Designing a minibinder against GreA

GreA is a bacterial transcription elongation factor. The site considered here combines nonpolar side chains on strands and a short helical stretch with acidic residues and exposed loops. The binder has 68 residues and three helices. All structures and binding changes come from computational prediction, not laboratory measurement.

Target sequence: MENQKQYPMTQEGFEKLEQELEELKTVKRPEVVEKIKVARSFGDLSENSEYDAAKDEQGFIEQDIQRIEHMIRNALIIEDSGDNNVVQIGKTVTFIEIPDGEEEVYQIVGSAEADAFNGKISNESPIAKSLIGKHLDDEVRVPLPNGAEIKVKITNIQSQ

Starting binder: PSPEEREEIERRAKRLRRIIIRMLVGPRPGSGLTEEDREFYRRLAEEDPDNPELRELLDAASELLRNQ

Predicted starting complex, target first:
Amino acid sequence: MENQKQYPMTQEGFEKLEQELEELKTVKRPEVVEKIKVARSFGDLSENSEYDAAKDEQGFIEQDIQRIEHMIRNALIIEDSGDNNVVQIGKTVTFIEIPDGEEEVYQIVGSAEADAFNGKISNESPIAKSLIGKHLDDEVRVPLPNGAEIKVKITNIQSQ
Amino acid sequence: PSPEEREEIERRAKRLRRIIIRMLVGPRPGSGLTEEDREFYRRLAEEDPDNPELRELLDAASELLRNQ
């Protein structure tokens, strides 16, 4: 019996993870190994900070590799259902804050694909959690930490 | 409150709710805010308005920022 977290994502998101993993393994990891080698070749005092920084970078690279390998291994690719009446991962959702808010447009994606500045929000974000599974024209309550809530209305759902 | 005051309160509440939505879409609440959003929030929080809706929204935004 496996106790594993699944990582819902789009096909595009899965392909980006694969591409990122390959870059880490074939470009970033060899680069940091070379940085460490060079730092070791120049006296201890003047190079301690470069060596320490390169070793820290190596640790982050190895962590990222493990994290991405885990996500790829446990990926659940969500295919576009074609049903634009329900919010699911991959859909682009337009909503307005009730009573008279402006339109907000976001694509709901897996957590690994999130990029809020480019309109891609994680399925694990508080707003996405409230929106997933809801239908076109639904009024949705989004809870806030102080017990208040914001209400939004879903006005459009589009396939990517 | 006067009609003008009510409209201003509504304008501020609307903008603050939009700021809260931006806090809720990012991986960390402050990461999705523009400098204009931050300045608006800062100034409104300093005013410490008596209006109950504005105070409720400010409290929520403040809790979101504290939890990052």

Residues are numbered sequentially, so below, numbers up to 68 belong to the binder and higher ones to the target. Each design modifies the running best and is compared with it.

1. The binder's loop residues Gly32 and Asn51 make no steady target contact. Is predicted binding lost with leucine in place of Gly32 and aspartate in place of Asn51? No, it is gained, and this becomes the running best. Leu32 rests against the target's Ala116 and Phe117, while Asp51 makes no lasting contact. The added nonpolar contact plausibly helps, though neither replacement is tested alone.

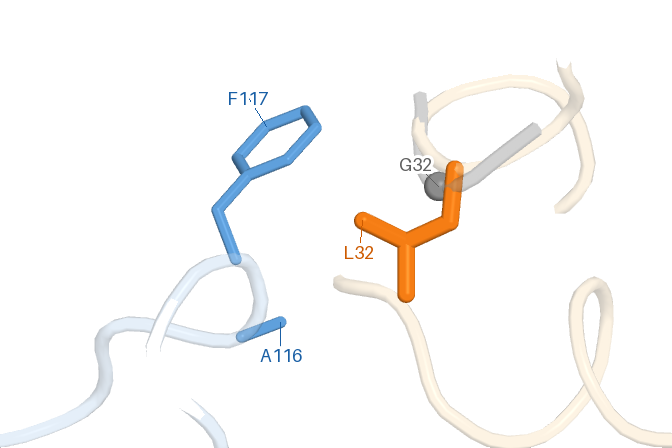
Leucine in place of Gly32 near Ala116 and Phe117, with the old side chain gray, the new one orange and target residues blue. These views use one predicted model apiece and draw its polar contacts as dashes; the text goes by what most predictions agree on, which may be fewer bonds.

2. Val25, on the first helix, touches the target's Tyr106, Ile121 and Ile127. Does tyrosine in place of Val25 make the binder stick better in the model? No, it makes predicted binding far worse. No reliable complex emerges, perhaps because the ring needs more room than is available.

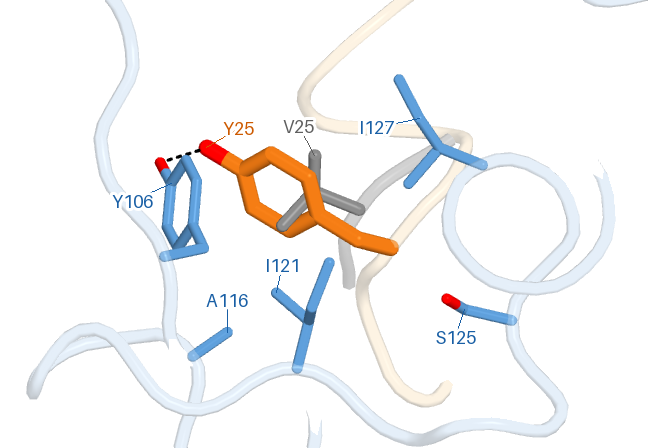
Tyrosine in place of Val25, with the target's Tyr106, Ile121 and Ile127.

3. On the third helix, Glu56 touches Ala148 and forms a backbone hydrogen bond with Asn146, Ala60 meets Leu144, and Leu64 meets Pro145. Tighter or looser predicted binding with aspartate in place of Glu56, glycine in place of Ala60 and phenylalanine in place of Leu64? Much looser. The binder cannot be placed with confidence. Glycine may weaken the helix and its packing, but any of these replacements could be responsible.

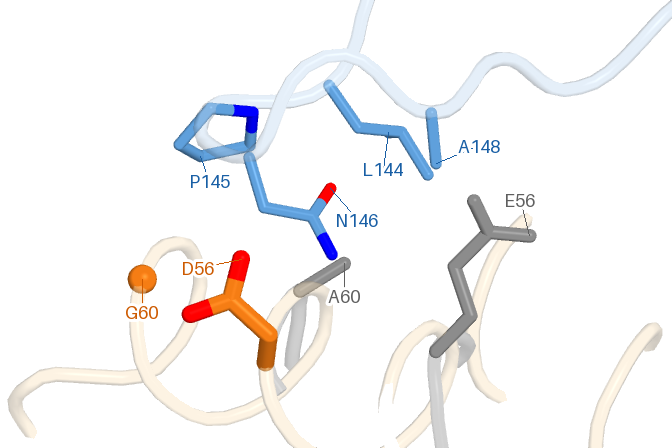
Aspartate in place of Glu56 and glycine in place of Ala60, laid onto the earlier pose beside target residues Leu144, Asn146 and Ala148.

4. Is predicted binding lost with glutamine in place of Glu56, the neighbor of Asn146 and Ala148? No, it is roughly preserved, and the running best stands. Gln56 keeps the same contacts, suggesting that the negative charge is dispensable.

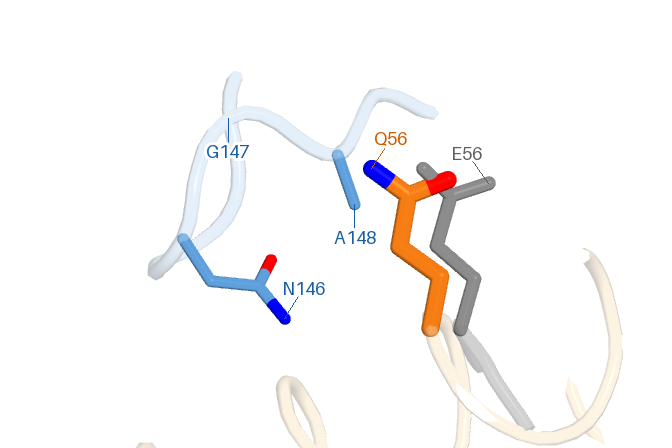
Glutamine in place of Glu56, with the target's Asn146 and Ala148.

5. Lys14, on the first helix, touches Asp100 and hydrogen-bonds to its backbone, Glu56 meets Asn146 and Ala148, and Ser62 has no steady partner. Do arginine in place of Lys14, phenylalanine in place of Glu56 and aspartate in place of Ser62 improve predicted binding? No, they make it far worse. The pose is uncertain, leaving no contacts to explain why.

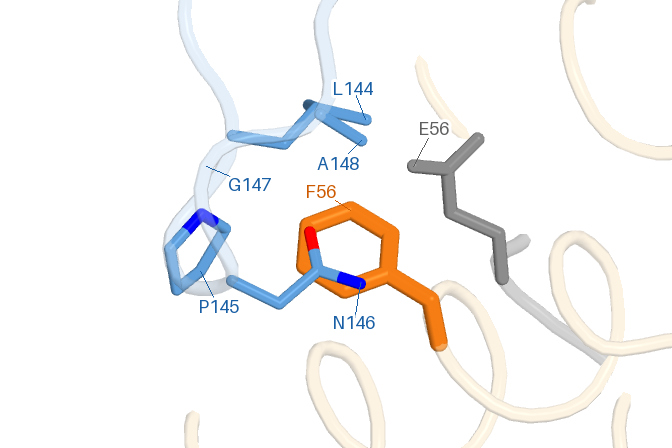
Phenylalanine in place of Glu56, overlaid on the earlier pose near the target's Asn146 and Ala148.

6. Val25 contacts Tyr106, Ile121 and Ile127, Glu56 contacts Asn146 and Ala148, and Ala45, on the second helix, has no steady contact. Tighter or looser predicted binding with alanine in place of Val25, lysine in place of Ala45 and arginine in place of Glu56? Neither, really, so the running best stays. Ala25 touches only Tyr106, Lys45 finds no partner, Arg56 keeps glutamate's contacts, and Lys14 stops packing against Asp100. Opposing effects could be cancelling.

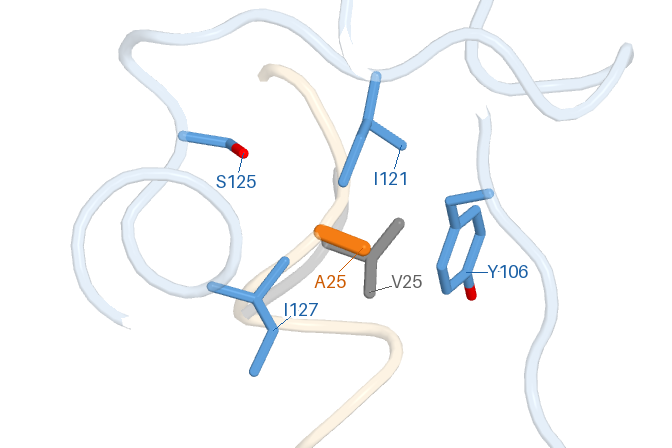
Alanine in place of Val25, with the target's Tyr106, Ile121 and Ile127.

7. Is predicted binding lost with phenylalanine in place of Val25, beside Tyr106, Ile121 and Ile127? Yes, it declines sharply, and no dependable pose appears. This ring lacks tyrosine's hydroxyl, so bulk is the likelier problem.

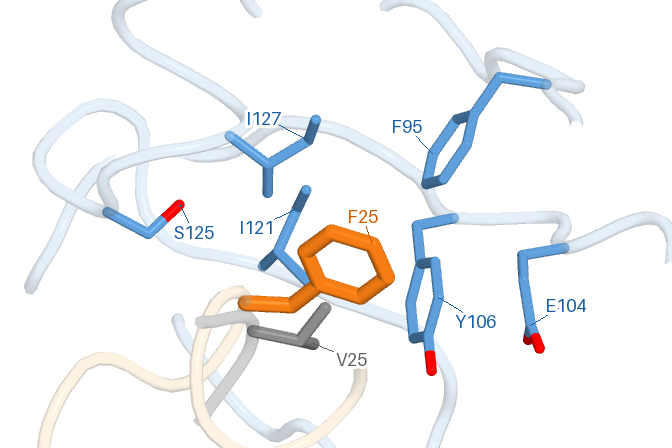
Phenylalanine in place of Val25, with the target's Phe95, Tyr106, Ile121 and Ile127.

8. Arg17, on the first helix, lies against Glu97 and Ile150 and forms salt bridges with Glu97 and Asp100. Glu56 meets Asn146 and Ala148, while Leu57 has no steady contact. Do lysine in place of Arg17, glutamine in place of Glu56 and phenylalanine in place of Leu57 improve predicted binding? Yes, and this becomes the running best. Lys17 keeps arginine's contacts except with Asp100, Gln56 keeps glutamate's, and Phe57 reaches Leu144, which Leu24 now leaves. Glutamine alone changes little, so the gain probably involves Phe57's nonpolar packing, Lys17 or both.

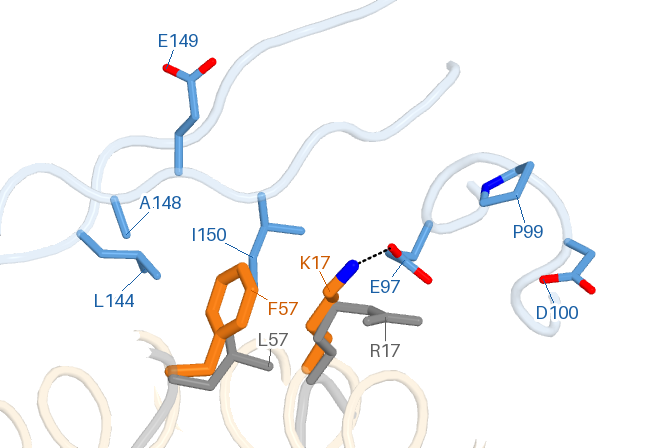
Lysine in place of Arg17 and phenylalanine in place of Leu57, with the target's Glu97, Asp100, Leu144 and Ile150.

9. Lys14 now has a salt bridge alongside its other contacts with Asp100, and Phe57 and Ala60 touch Leu144. Tighter or looser predicted binding with histidine in place of Lys14, leucine in place of Phe57 and asparagine in place of Ala60? Much looser. His14 hydrogen-bonds to Glu102 instead, Leu57 loses contact, and Asn60 keeps Leu144 while hydrogen-bonding to Asn146. Leu24 gains Leu144 and Ile150 as Ile20 loses them, and Lys17's salt bridge breaks. The new bonds apparently cannot offset the lost charge pairing and rearranged packing.

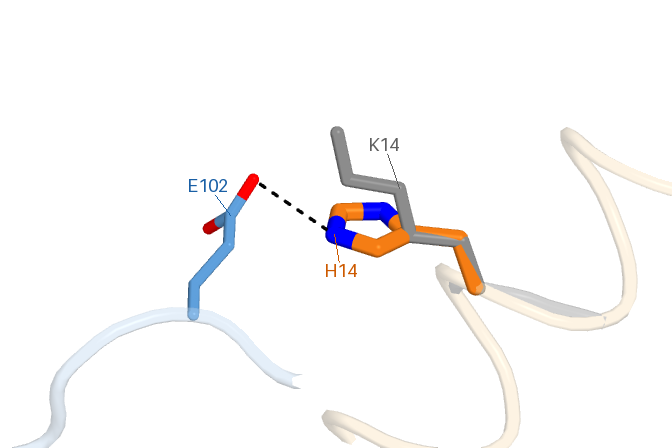
Histidine in place of Lys14 near the target's Glu102, with the old binder laid onto the new pose.

10. Leu24, on the first helix, touches Pro126 and shares a backbone hydrogen bond with Ile127, loop residue Gly26 grazes Ala116, and Gln56 meets Asn146 and Ala148. Is predicted binding lost with asparagine in place of Leu24 and arginine in place of both Gly26 and Gln56? Yes, it falls steeply, with no trustworthy pose. Arg56 appears in an earlier design that holds steady, so suspicion falls on polar Asn24 in a nonpolar spot or on losing the flexible glycine.

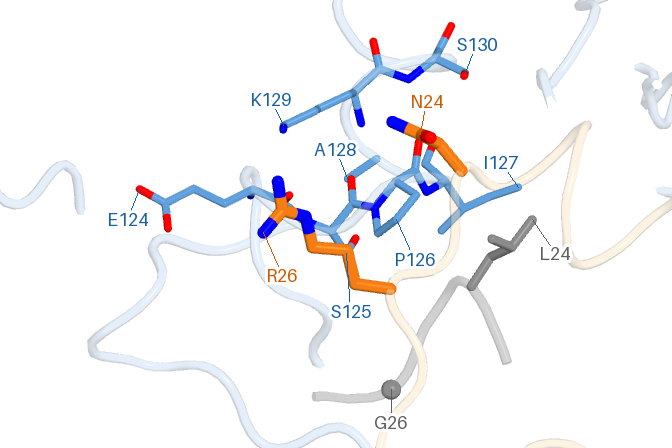
Asparagine in place of Leu24 and arginine in place of Gly26, overlaid on the earlier pose near the target's Pro126 and Ile127.

11. Ala60 touches Leu144, while Glu63 and Leu64 touch Pro145. Do glutamine in place of Ala60, leucine in place of Glu63 and methionine in place of Leu64 improve predicted binding? No, they make it far worse. All keep their partners, Gln60 adds Ala148 and a hydrogen bond to Asn146, and Leu63 adds Asn146. Leu24 regains Leu144, but Gln56 loses its contacts and Ile21 leaves Ile150. The longer Gln60 may be displacing Gln56.

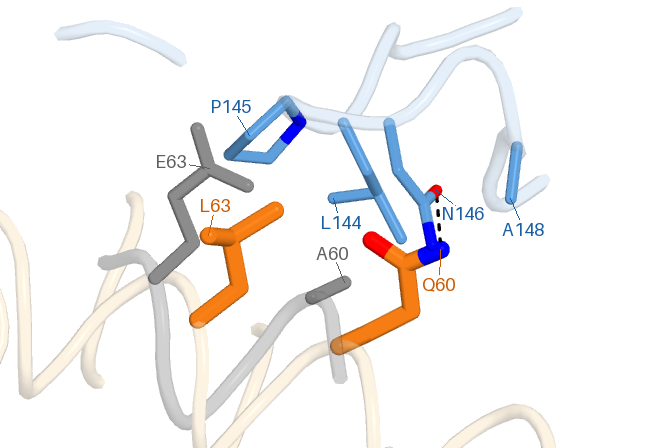
Glutamine in place of Ala60 and leucine in place of Glu63, with the target's Leu144, Pro145, Asn146 and Ala148.

12. Leu24 meets Pro126 and the Ile127 backbone, Asp59 just brushes Asn146, and Glu63 touches Pro145. Tighter or looser predicted binding with valine in place of Leu24, glutamate in place of Asp59 and aspartate in place of Glu63? Looser. Yet Val24 keeps leucine's contacts and packs against Ile127, Glu59 hydrogen-bonds to Asn146, and Asp63 retains Pro145. The contacts do not explain the decline.

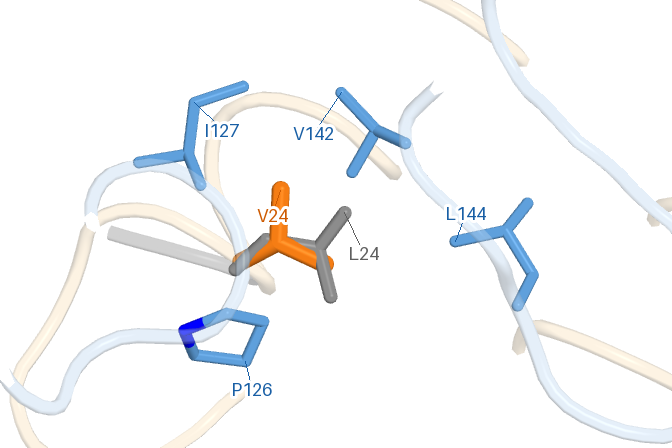
Valine in place of Leu24, with the target's Pro126, Ile127, Val142 and Leu144.

13. Lys17 pairs with Glu97 and touches Ile150, and Phe57 rests on Leu144. Is predicted binding lost with aspartate in place of Lys17 and leucine in place of Phe57? Yes, it drops greatly, and the placement becomes unreliable. Asp17 probably repels Glu97, though losing the ring may also contribute.

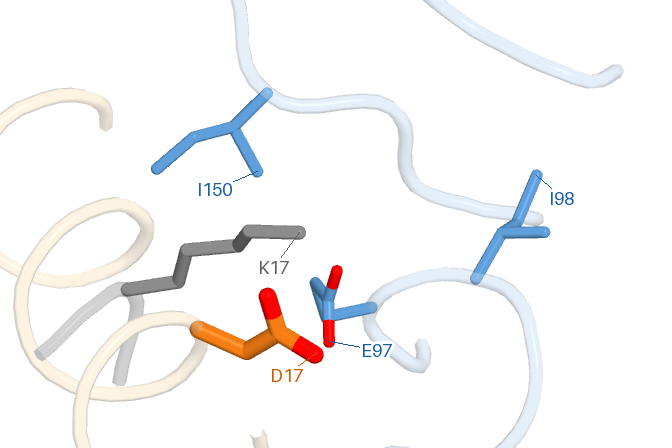
Aspartate in place of Lys17, laid onto the earlier pose near the target's Glu97 and Ile150.

14. In the running best, Val25 touches Tyr106 and Ile127. Does tryptophan in place of Val25 improve predicted binding? No, it makes it far worse. Trp25 also reaches Phe95 and Ile121, but these extra contacts probably reflect crowding.

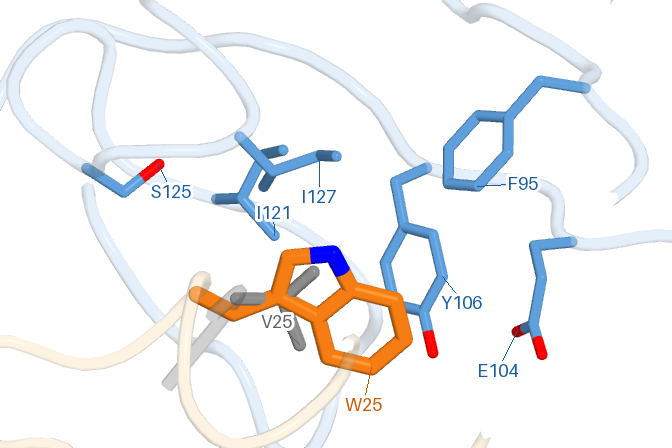
Tryptophan in place of Val25, with the target's Phe95, Tyr106, Ile121 and Ile127.

15. Tighter or looser predicted binding with alanine alone in place of Val25, the neighbor of Tyr106 and Ile127? Tighter, making this the running best. Ala25 touches only Tyr106. Its small, helix-favoring side chain may let the helix settle more comfortably against the target.

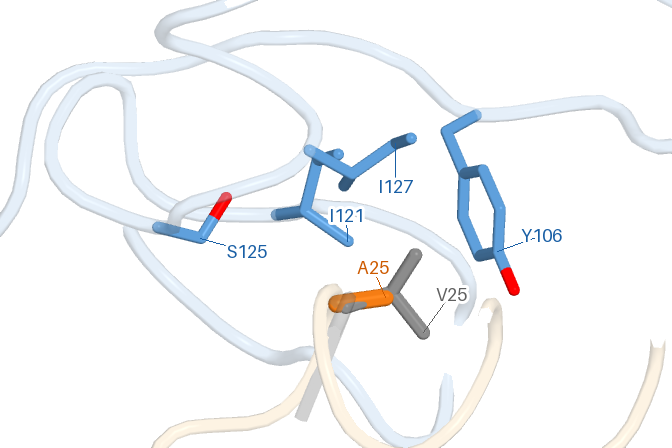
Alanine in place of Val25, beside the target's Tyr106, Ile121 and Ile127.

16. Is predicted binding lost with leucine in place of Ala25, which touches Tyr106? Yes, it declines. Leu25 adds Ile121 and Ile127, and Ile21 gains Glu97, yet extra bulk again seems to cost more than the contacts return.

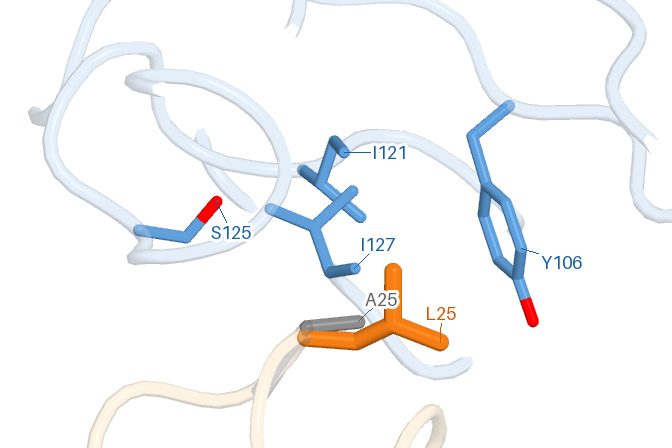
Leucine in place of Ala25, with the target's Tyr106, Ile121 and Ile127.

Design 15 is the overall best, with a confidently modelled interface and far better predicted binding than the start. It carries Lys17, Ala25, Leu32, Asp51, Gln56 and Phe57.

Final binder: PSPEEREEIERRAKRLKRIIIRMLAGPRPGSLLTEEDREFYRRLAEEDPDDPELRQFLDAASELLRNQ

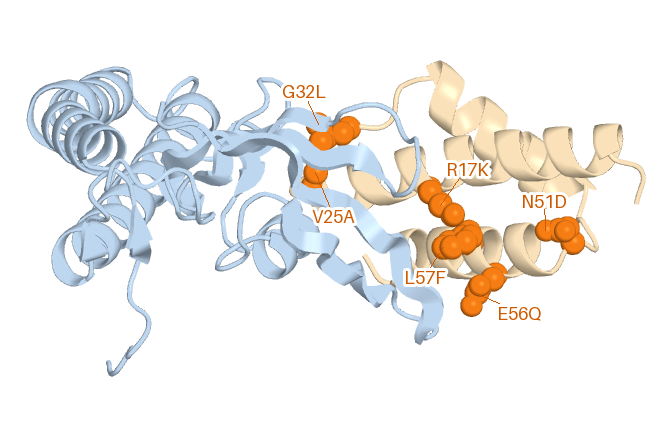
The whole final complex, with the target pale blue, the binder pale orange and side chains that differ from the start as orange spheres.

The predictions favor a nonpolar center: binder Ile20 and Ile21 against the target's Ile150, flanked by Leu144 and Phe95, and Leu24 against Pro126. Position 25, facing Tyr106, does best with alanine and poorly with leucine or aromatic rings. Positive side chains at binder positions 14, 17 and 18 complement the target's Asp100, Glu97, Glu102 and Glu104.

The favored designs also put Leu32 against Ala116 and Phe117, Phe57 and a small Ala60 against Leu144, and Glu63 and Leu64 against Pro145, although none is tested alone. Position 56 accepts glutamate or glutamine, and apparently arginine. The predictions argue most clearly against bulk at 25 and, more tentatively, against an acid at 17, a polar residue at 24 or moving away from alanine at 60.